Client: The target is Gar1, an H/ACA RNA-protein complex protein from Candidatus Marsarchaeota group 2: MRKLGKVLHYSKVSKRLIVKSKEADPVRGYVADKTGYIIGKVDEVFGPTGEPYFAIKPYSKIEPTKYLGEEVFLVPYSEQKGETRKGSRKASLRAGRKSSR

The starting binder is a nanobody: QVQLQESGGGLVQAGGSLRLSCAASGNLNRIGRMGWYRQAPGKERELVAGIFYSGDTNYADSVKGRFTISRDNAKNTVYLQMNSLKPEDTAVYYCAVQLLRLGDDGGSDDYWGQGTQVTVSS

Backbone model:
Amino acid sequence: MRKLGKVLHYSKVSKRLIVKSKEADPVRGYVADKTGYIIGKVDEVFGPTGEPYFAIKPYSKIEPTKYLGEEVFLVPYSEQKGETRKGSRKASLRAGRKSSR
Amino acid sequence: QVQLQESGGGLVQAGGSLRLSCAASGNLNRIGRMGWYRQAPGKERELVAGIFYSGDTNYADSVKGRFTISRDNAKNTVYLQMNSLKPEDTAVYYCAVQLLRLGDDGGSDDYWGQGTQVTVSS
Repeated sequence: MRKLGKVLHYSKVSKRLIVKSKEADPVRGYVADKTGYIIGKVDEVFGPTGEPYFAIKPYSKIEPTKYLGEEVFLVPYSEQKGETRKGSRKASLRAGRKSSR
Repeated sequence: QVQLQESGGGLVQAGGSLRLSCAASGNLNRIGRMGWYRQAPGKERELVAGIFYSGDTNYADSVKGRFTISRDNAKNTVYLQMNSLKPEDTAVYYCAVQLLRLGDDGGSDDYWGQGTQVTVSS
């Protein structure tokens, strides 16, 4: 896992956690809390190249306000068991009939 | 769906060691965090140690240097080696697994074991 940054706020309109990061690489992946628990996914990366903002879509069961001011971590999709960059393709083409359990 | 079976708990004197095992079975398509929690009487359940599929680990401050989490991916089993045990480590220890769902609006499900008692006598 690599450090992403602290959660600045939760946008109730977009339903996204906003993280200002020193990570310049707009890598997509899962987002974890400090204990390594996966709380959601990177949805969008925007803003200045040197200090971009990451919009994170939290899972529906996650209480987003719990994470305000908390450090969160990026987990690239390649570091996940069974994960491929074609996760949606896998779900739709061969394993997707049952992979969402 | 998914079942977790803890083993390895018991009674041990302070300074002793125990090794907990957690065997996971069922549909384990996509694993997020696997880990150990504990709950002492009158206290909230707390995370002890967590491990990712990648091998990345994390520990509660109270157990760093004494406990080691590891896993065997071929057996879908997670271990907690507990050394230099103290009476304060007395608790029921629970295995937990996070499974990640596929899809655009994916989510996760948490699965818990029944718990195994660890008692450290002074």

How does it sit?

Consultant: Every structure and outcome here is computed, and none is measured. Numbering runs sequentially along each chain. In the binder's CDR3, Gln98 and Leu100 cover target Tyr30, Tyr37, Ile38 and Tyr59, while Asp105 and Asp110 form salt bridges with target Lys57 and Lys61. CDR1's Arg33 hydrogen-bonds to the backbone of target Thr35, and CDR2's Phe52 lies on a target patch including Met1, Gly36 and Val75.

Client: In CDR3, Gly106 only grazes target Tyr59. Does Gly106 to Tyr make a weaker or stronger partner?

Consultant: Stronger, the prediction says, and it becomes the running best. The pose shifts, and tyrosine lies against target Lys41, Lys57, Pro58 and Tyr59, hydrogen-bonding to both lysines' backbones. That seems to compensate for losing binder Gly103's bond to target Lys41 and binder Asp105's salt bridge.

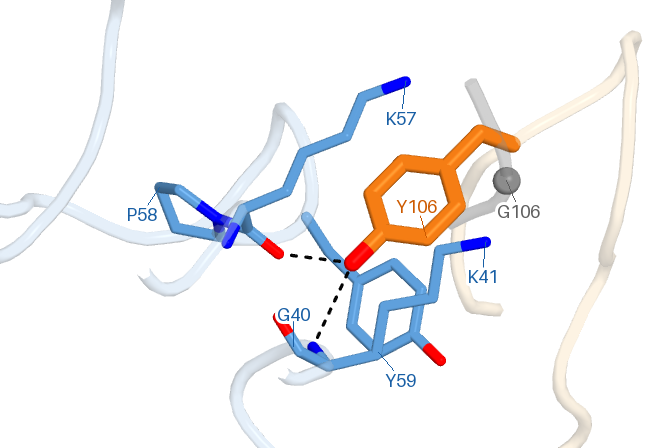
Gly106 to Tyr, with the old residue gray, the new one orange, and target Lys41, Lys57, Pro58 and Tyr59 blue. Dashes in these pictures mark polar contacts in a single prediction; the text goes by what most predictions agree on, which may be fewer bonds.

Client: With those two backbone bonds in place, is there any binding benefit from Tyr106 to Phe?

Consultant: None. It's a large predicted liability, with no reliable pose. Only the hydroxyl is removed, so the ring probably needs its hydrogen bonds to sit there.

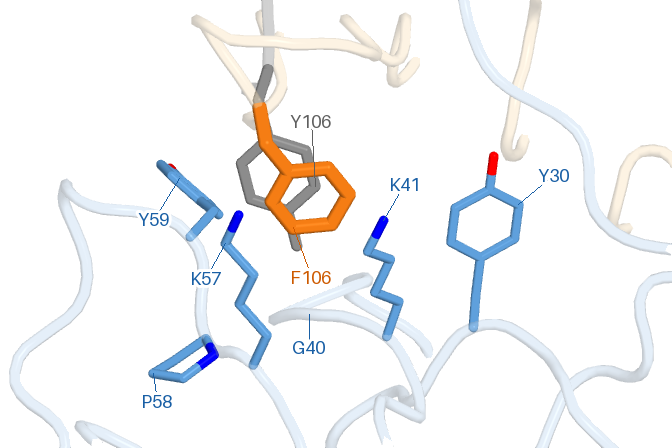
Tyr106 to Phe, with target Lys41, Lys57 and Tyr59.

Client: CDR3's Ser108 rests on target Tyr59. Does Ser108 to Arg hurt binding?

Consultant: Yes, predicted binding suffers badly. No convincing complex forms, perhaps because arginine is too long for the space.

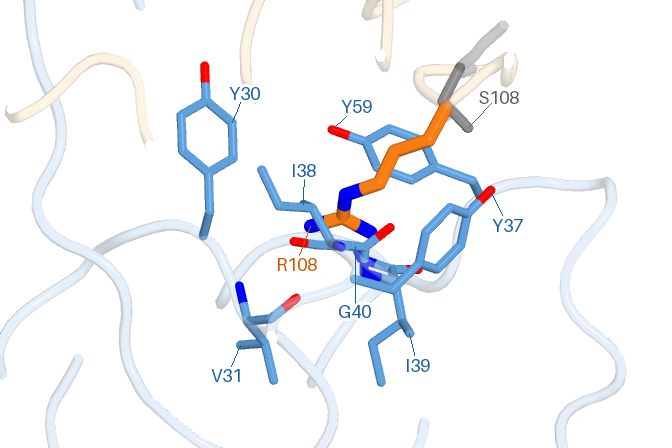
Ser108 to Arg, with target Tyr37, Ile38 and Tyr59.

Client: CDR2's Tyr53 leans on target Gln80. Does the Tyr53 to Val variant bind more tightly than the running best?

Consultant: No, modelled binding is weaker. Valine keeps no lasting contact, probably for lack of reach, and binder Ile31 loses its backbone bond to target Gln80.

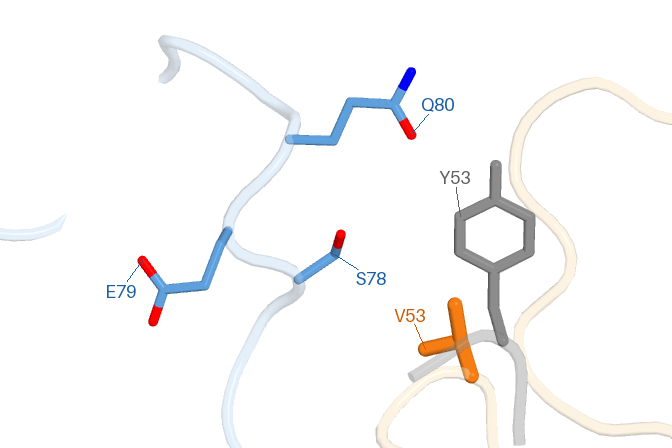
Tyr53 to Val, with target Ser78, Glu79 and Gln80.

Client: CDR3's Gln98 touches target Tyr37 and Ile38 and hydrogen-bonds to the latter's backbone. Is Gln98 to Asn weaker or stronger?

Consultant: Far weaker, as computed, with no dependable pose. Asparagine keeps the amide but is one carbon shorter, which may put that backbone out of range.

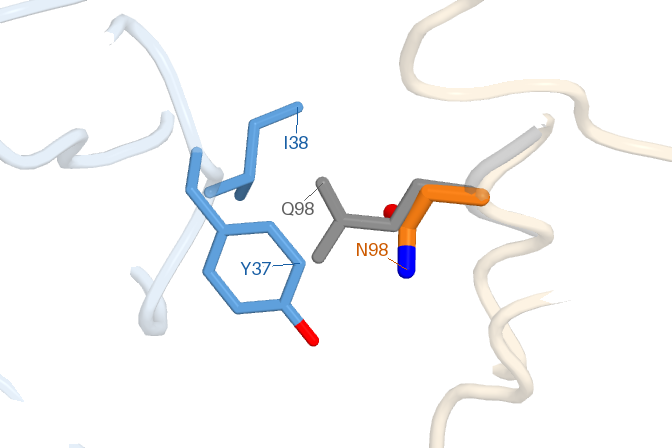
Gln98 to Asn, with target Tyr37 and Ile38.

Client: CDR2's Asn58 bonds to the backbone of target Thr35. Any benefit from Asn58 to Trp?

Consultant: Yes, a predicted benefit, and it joins Tyr106 in the running best. Tryptophan spreads over target Lys34 and Thr35, and that broad contact probably helps. The pose shifts too, with binder Arg33 trading its bonds to the target backbone for one to Thr35's side chain and contact with target Tyr37.

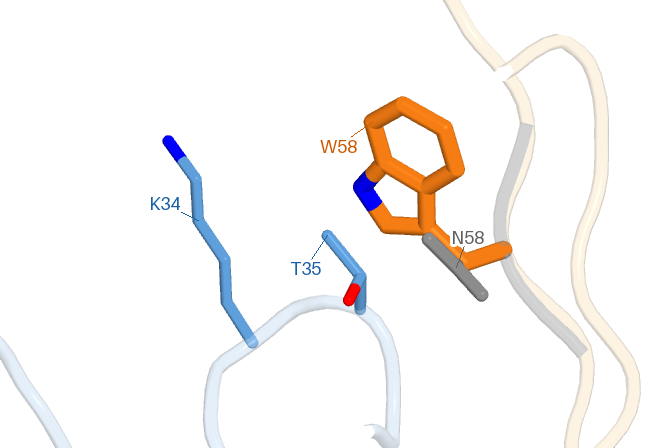
Asn58 to Trp, with target Lys34 and Thr35.

Client: Binder Tyr106 still bonds to target Lys41 and Lys57. Does Tyr106 to Val hurt?

Consultant: Yes, it's expected to hurt binding. Valine touches only target Lys57, and its side chain cannot hydrogen-bond, which likely explains the loss.

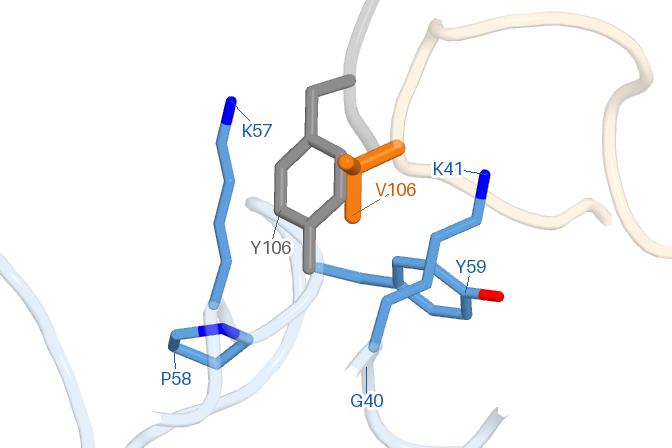
Tyr106 to Val, with target Lys41, Lys57 and Tyr59.

Client: CDR3's Asp110 hydrogen-bonds to target Tyr37 and pairs with target Lys61. Does Asp110 to Glu tighten binding?

Consultant: No, predicted binding is much weaker. Glutamate still touches target Tyr37, but both polar links go, as does binder Ser108's bond to target Lys61. The charge is unchanged, so length seems to be the problem.

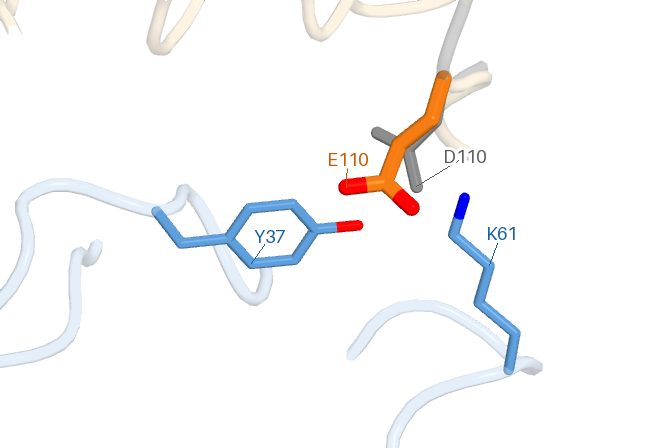
Asp110 to Glu, with target Tyr37 and Lys61.

Client: This step returns to binder Gln98, against target Tyr37 and Ile38. Is Gln98 to Leu weaker or stronger?

Consultant: Much weaker in the model, which finds no secure placement. Leucine offers similar bulk, but packing apparently cannot replace the hydrogen bond.

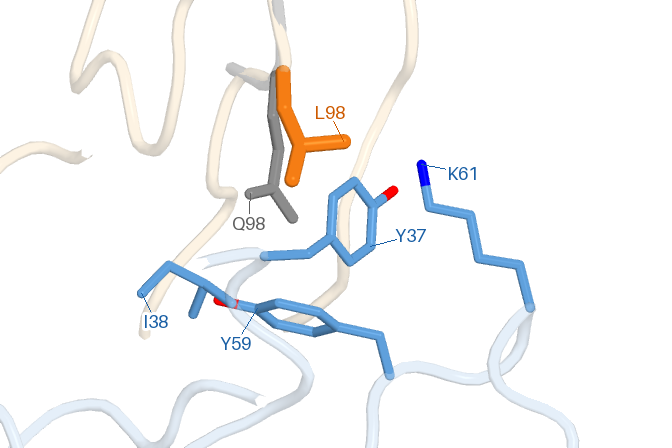
Gln98 to Leu, with target Tyr37, Ile38 and Tyr59.

Client: CDR1's Arg30 bonds to target Tyr30 and forms a salt bridge with target Glu83. Any benefit from Arg30 to Ser?

Consultant: No benefit and no harm are predicted, so arginine stays. Serine merely brushes target Tyr30 and Gln80, suggesting that arginine's links add little overall.

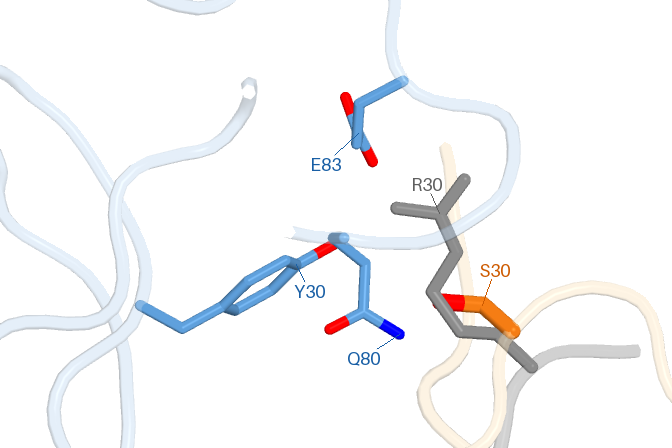
Arg30 to Ser, with target Tyr30, Gln80 and Glu83.

Client: CDR1's Gly32 just reaches target Ile38. Does Gly32 to Asp hurt?

Consultant: Yes, computed binding falls sharply, and the pose becomes uncertain. There may be no room for a charged side chain beside that hydrophobic residue.

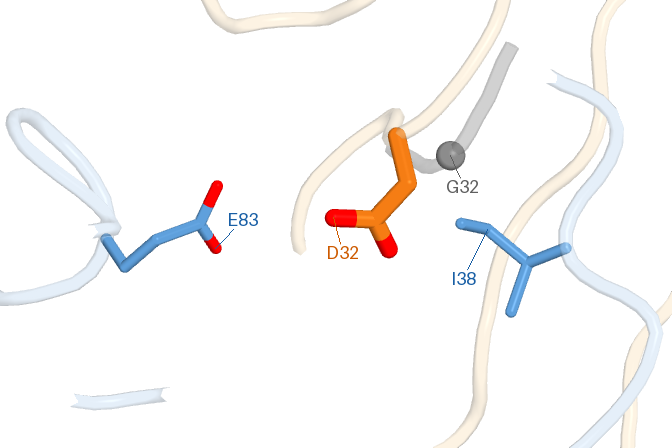
Gly32 to Asp, with target Ile38 and Glu83.

Client: CDR3's Asp109 skims target Lys61. Does the Asp109 to Gln variant bind more tightly?

Consultant: No, it's predicted to bind more weakly. Glutamine skims the same lysine, but the pose shifts and binder Tyr106 loses both backbone bonds. Aspartate may help indirectly, by positioning the loop.

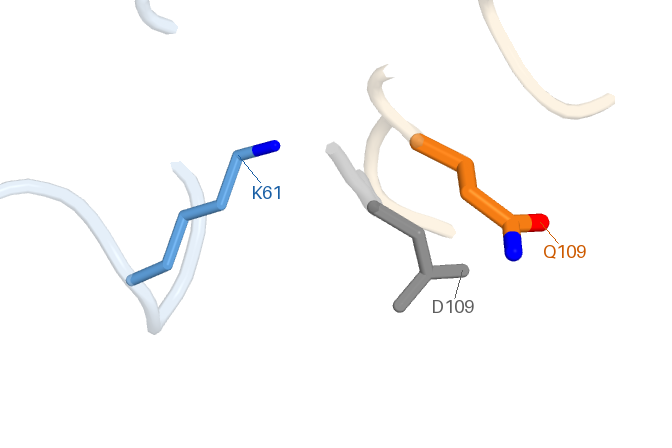
Asp109 to Gln, with target Lys61.

Client: Is Gln98 to Ser, where the binder holds the backbone of target Ile38, weaker or stronger?

Consultant: Far weaker by prediction, with no trustworthy pose. Polarity alone seems insufficient, and all three replacements point to a need for glutamine's length and amide together.

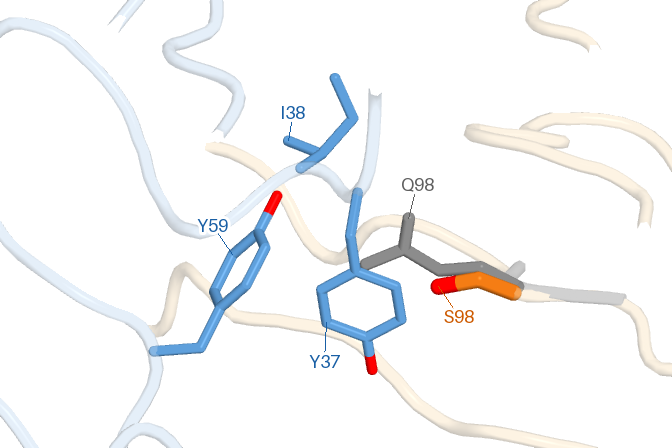
Gln98 to Ser, with target Tyr37, Ile38 and Tyr59.

Client: In the running best, CDR2's Phe52 rests on target Met1. Any benefit from Phe52 to Arg?

Consultant: None. It's a major liability in the model. The binder docks differently, with arginine bonding to target Asp43's backbone and pairing with target Glu44, but pressing against the like charge of target Arg28. The original, largely nonpolar patch probably suits a charge poorly.

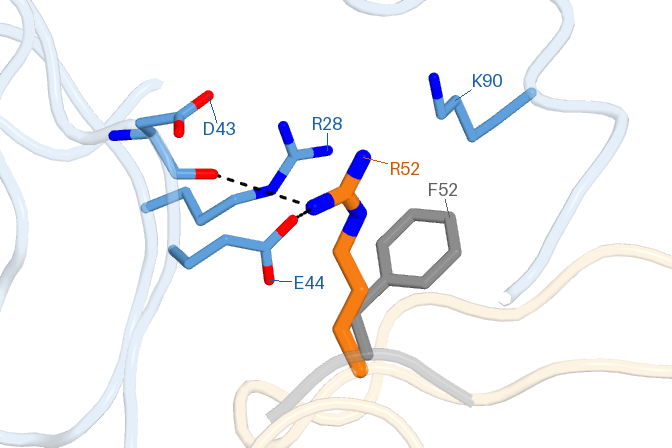
Phe52 to Arg, with target Arg28, Asp43 and Glu44.

Client: CDR2's Ser54 has only glancing contact with target Met1. Does Ser54 to Ile hurt?

Consultant: No, predicted binding is essentially unchanged, and serine stays. Isoleucine hardly reaches target Met1 and Glu79, so the position looks peripheral.

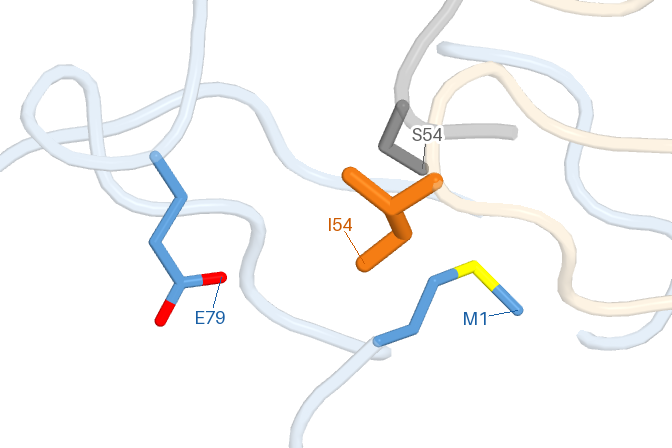
Ser54 to Ile, with target Met1 and Glu79.

Client: Binder Tyr106 lies against target Lys41, Lys57 and Tyr59. Does Tyr106 to Trp give tighter binding?

Consultant: No, computed binding is weaker. Tryptophan covers those residues and target Pro58 but makes neither backbone bond, and extra surface apparently doesn't compensate.

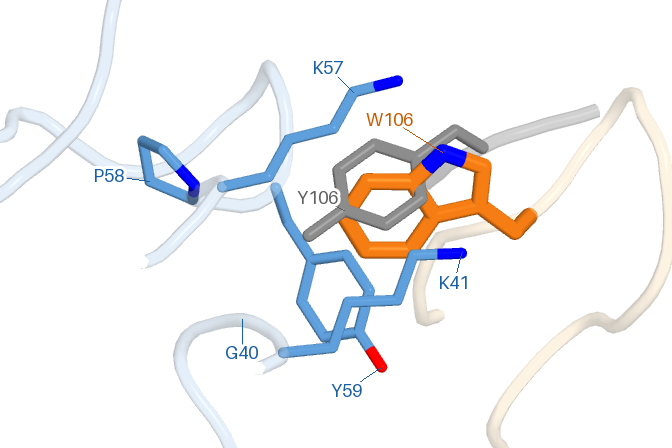
Tyr106 to Trp, with target Lys41, Lys57, Pro58 and Tyr59.

Client: Binder Trp58 covers target Lys34 and Thr35. Does Trp58 to Val make a weaker or stronger partner?

Consultant: Much weaker, the model indicates. Valine reaches only target Thr35, although binder Arg33 regains its bond to that residue's backbone. The ring's breadth probably matters.

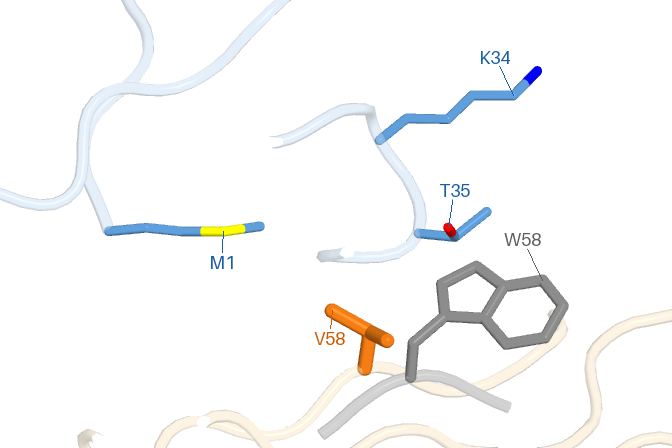
Trp58 to Val, with target Met1, Lys34 and Thr35.

Client: Any benefit from Tyr106 to Gly, restoring the starting residue where tyrosine bonds to target Lys41 and Lys57?

Consultant: Neither benefit nor harm is predicted, and tyrosine stays. Glycine makes little contact, but binder Gly103 recovers its bond to target Lys41. The loop may have two workable arrangements, neither served by Phe, Val or Trp. The contacts don't explain why tyrosine's earlier advantage disappears.

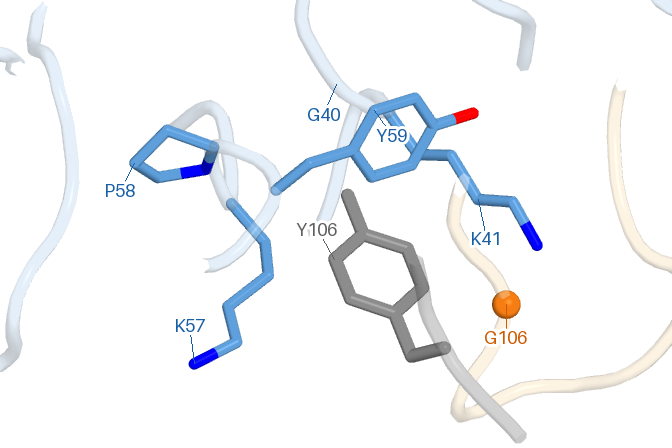
Tyr106 to Gly, with target Lys41, Lys57 and Tyr59.

Client: Binder Phe52 still sits on target Met1. Does Phe52 to Ile hurt?

Consultant: No, it's predicted to help, and it enters the running best. Isoleucine contacts target Met1, Gly36 and Val75, suggesting that its branched shape fits better. Binder Tyr53 leaves target Val75, while binder Leu102 gains target Tyr30 and Tyr77.

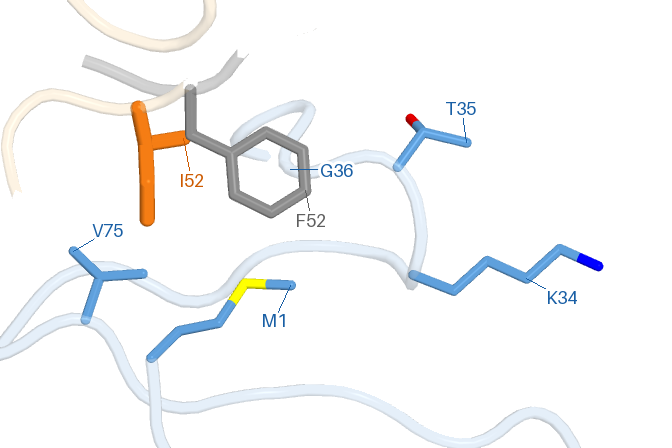
Phe52 to Ile, with target Met1, Gly36 and Val75.

Client: Which design is best overall?

Consultant: The one with three mutations, Phe52 to Ile, Asn58 to Trp and Gly106 to Tyr: QVQLQESGGGLVQAGGSLRLSCAASGNLNRIGRMGWYRQAPGKERELVAGIIYSGDTWYADSVKGRFTISRDNAKNTVYLQMNSLKPEDTAVYYCAVQLLRLGDDYGSDDYWGQGTQVTVSS

It's predicted to bind far better than the start, with a confidently modelled interface.

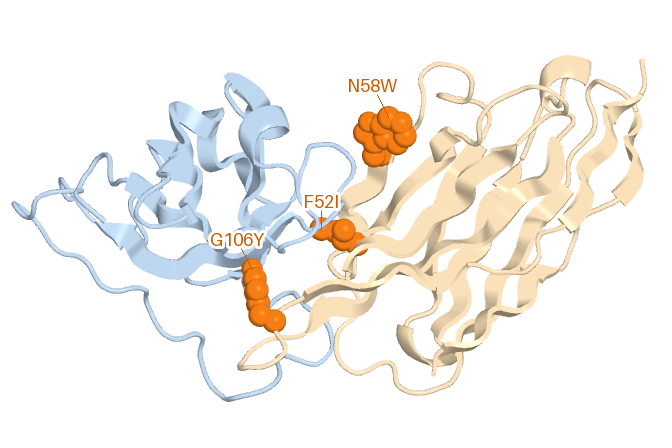
The final complex, with the target pale blue, the binder pale orange and the changed side chains as orange spheres.

Client: What does this target want from a binder?

Consultant: The predictions favor precisely sized polar residues in CDR3: Gln98 for the backbone of target Ile38, and Asp110 for target Tyr37 and Lys61. In CDR2 they favor branched, nonpolar Ile52 on target Met1 and Val75, aromatic Tyr53 by target Gln80, and broad Trp58 over target Thr35. Binder position 106 does best with a hydrogen-bonding tyrosine or, once Trp58 is present, about equally with glycine. Binder positions 30 and 54 tolerate the mutations tried.

On the binder, the predictions argue against arginine at 52 or 108, aspartate in place of Gly32, glutamine in place of Asp109, and bulk at 106 without the backbone bonds. Even conservative swaps are disfavored when they shorten Gln98 or lengthen Asp110.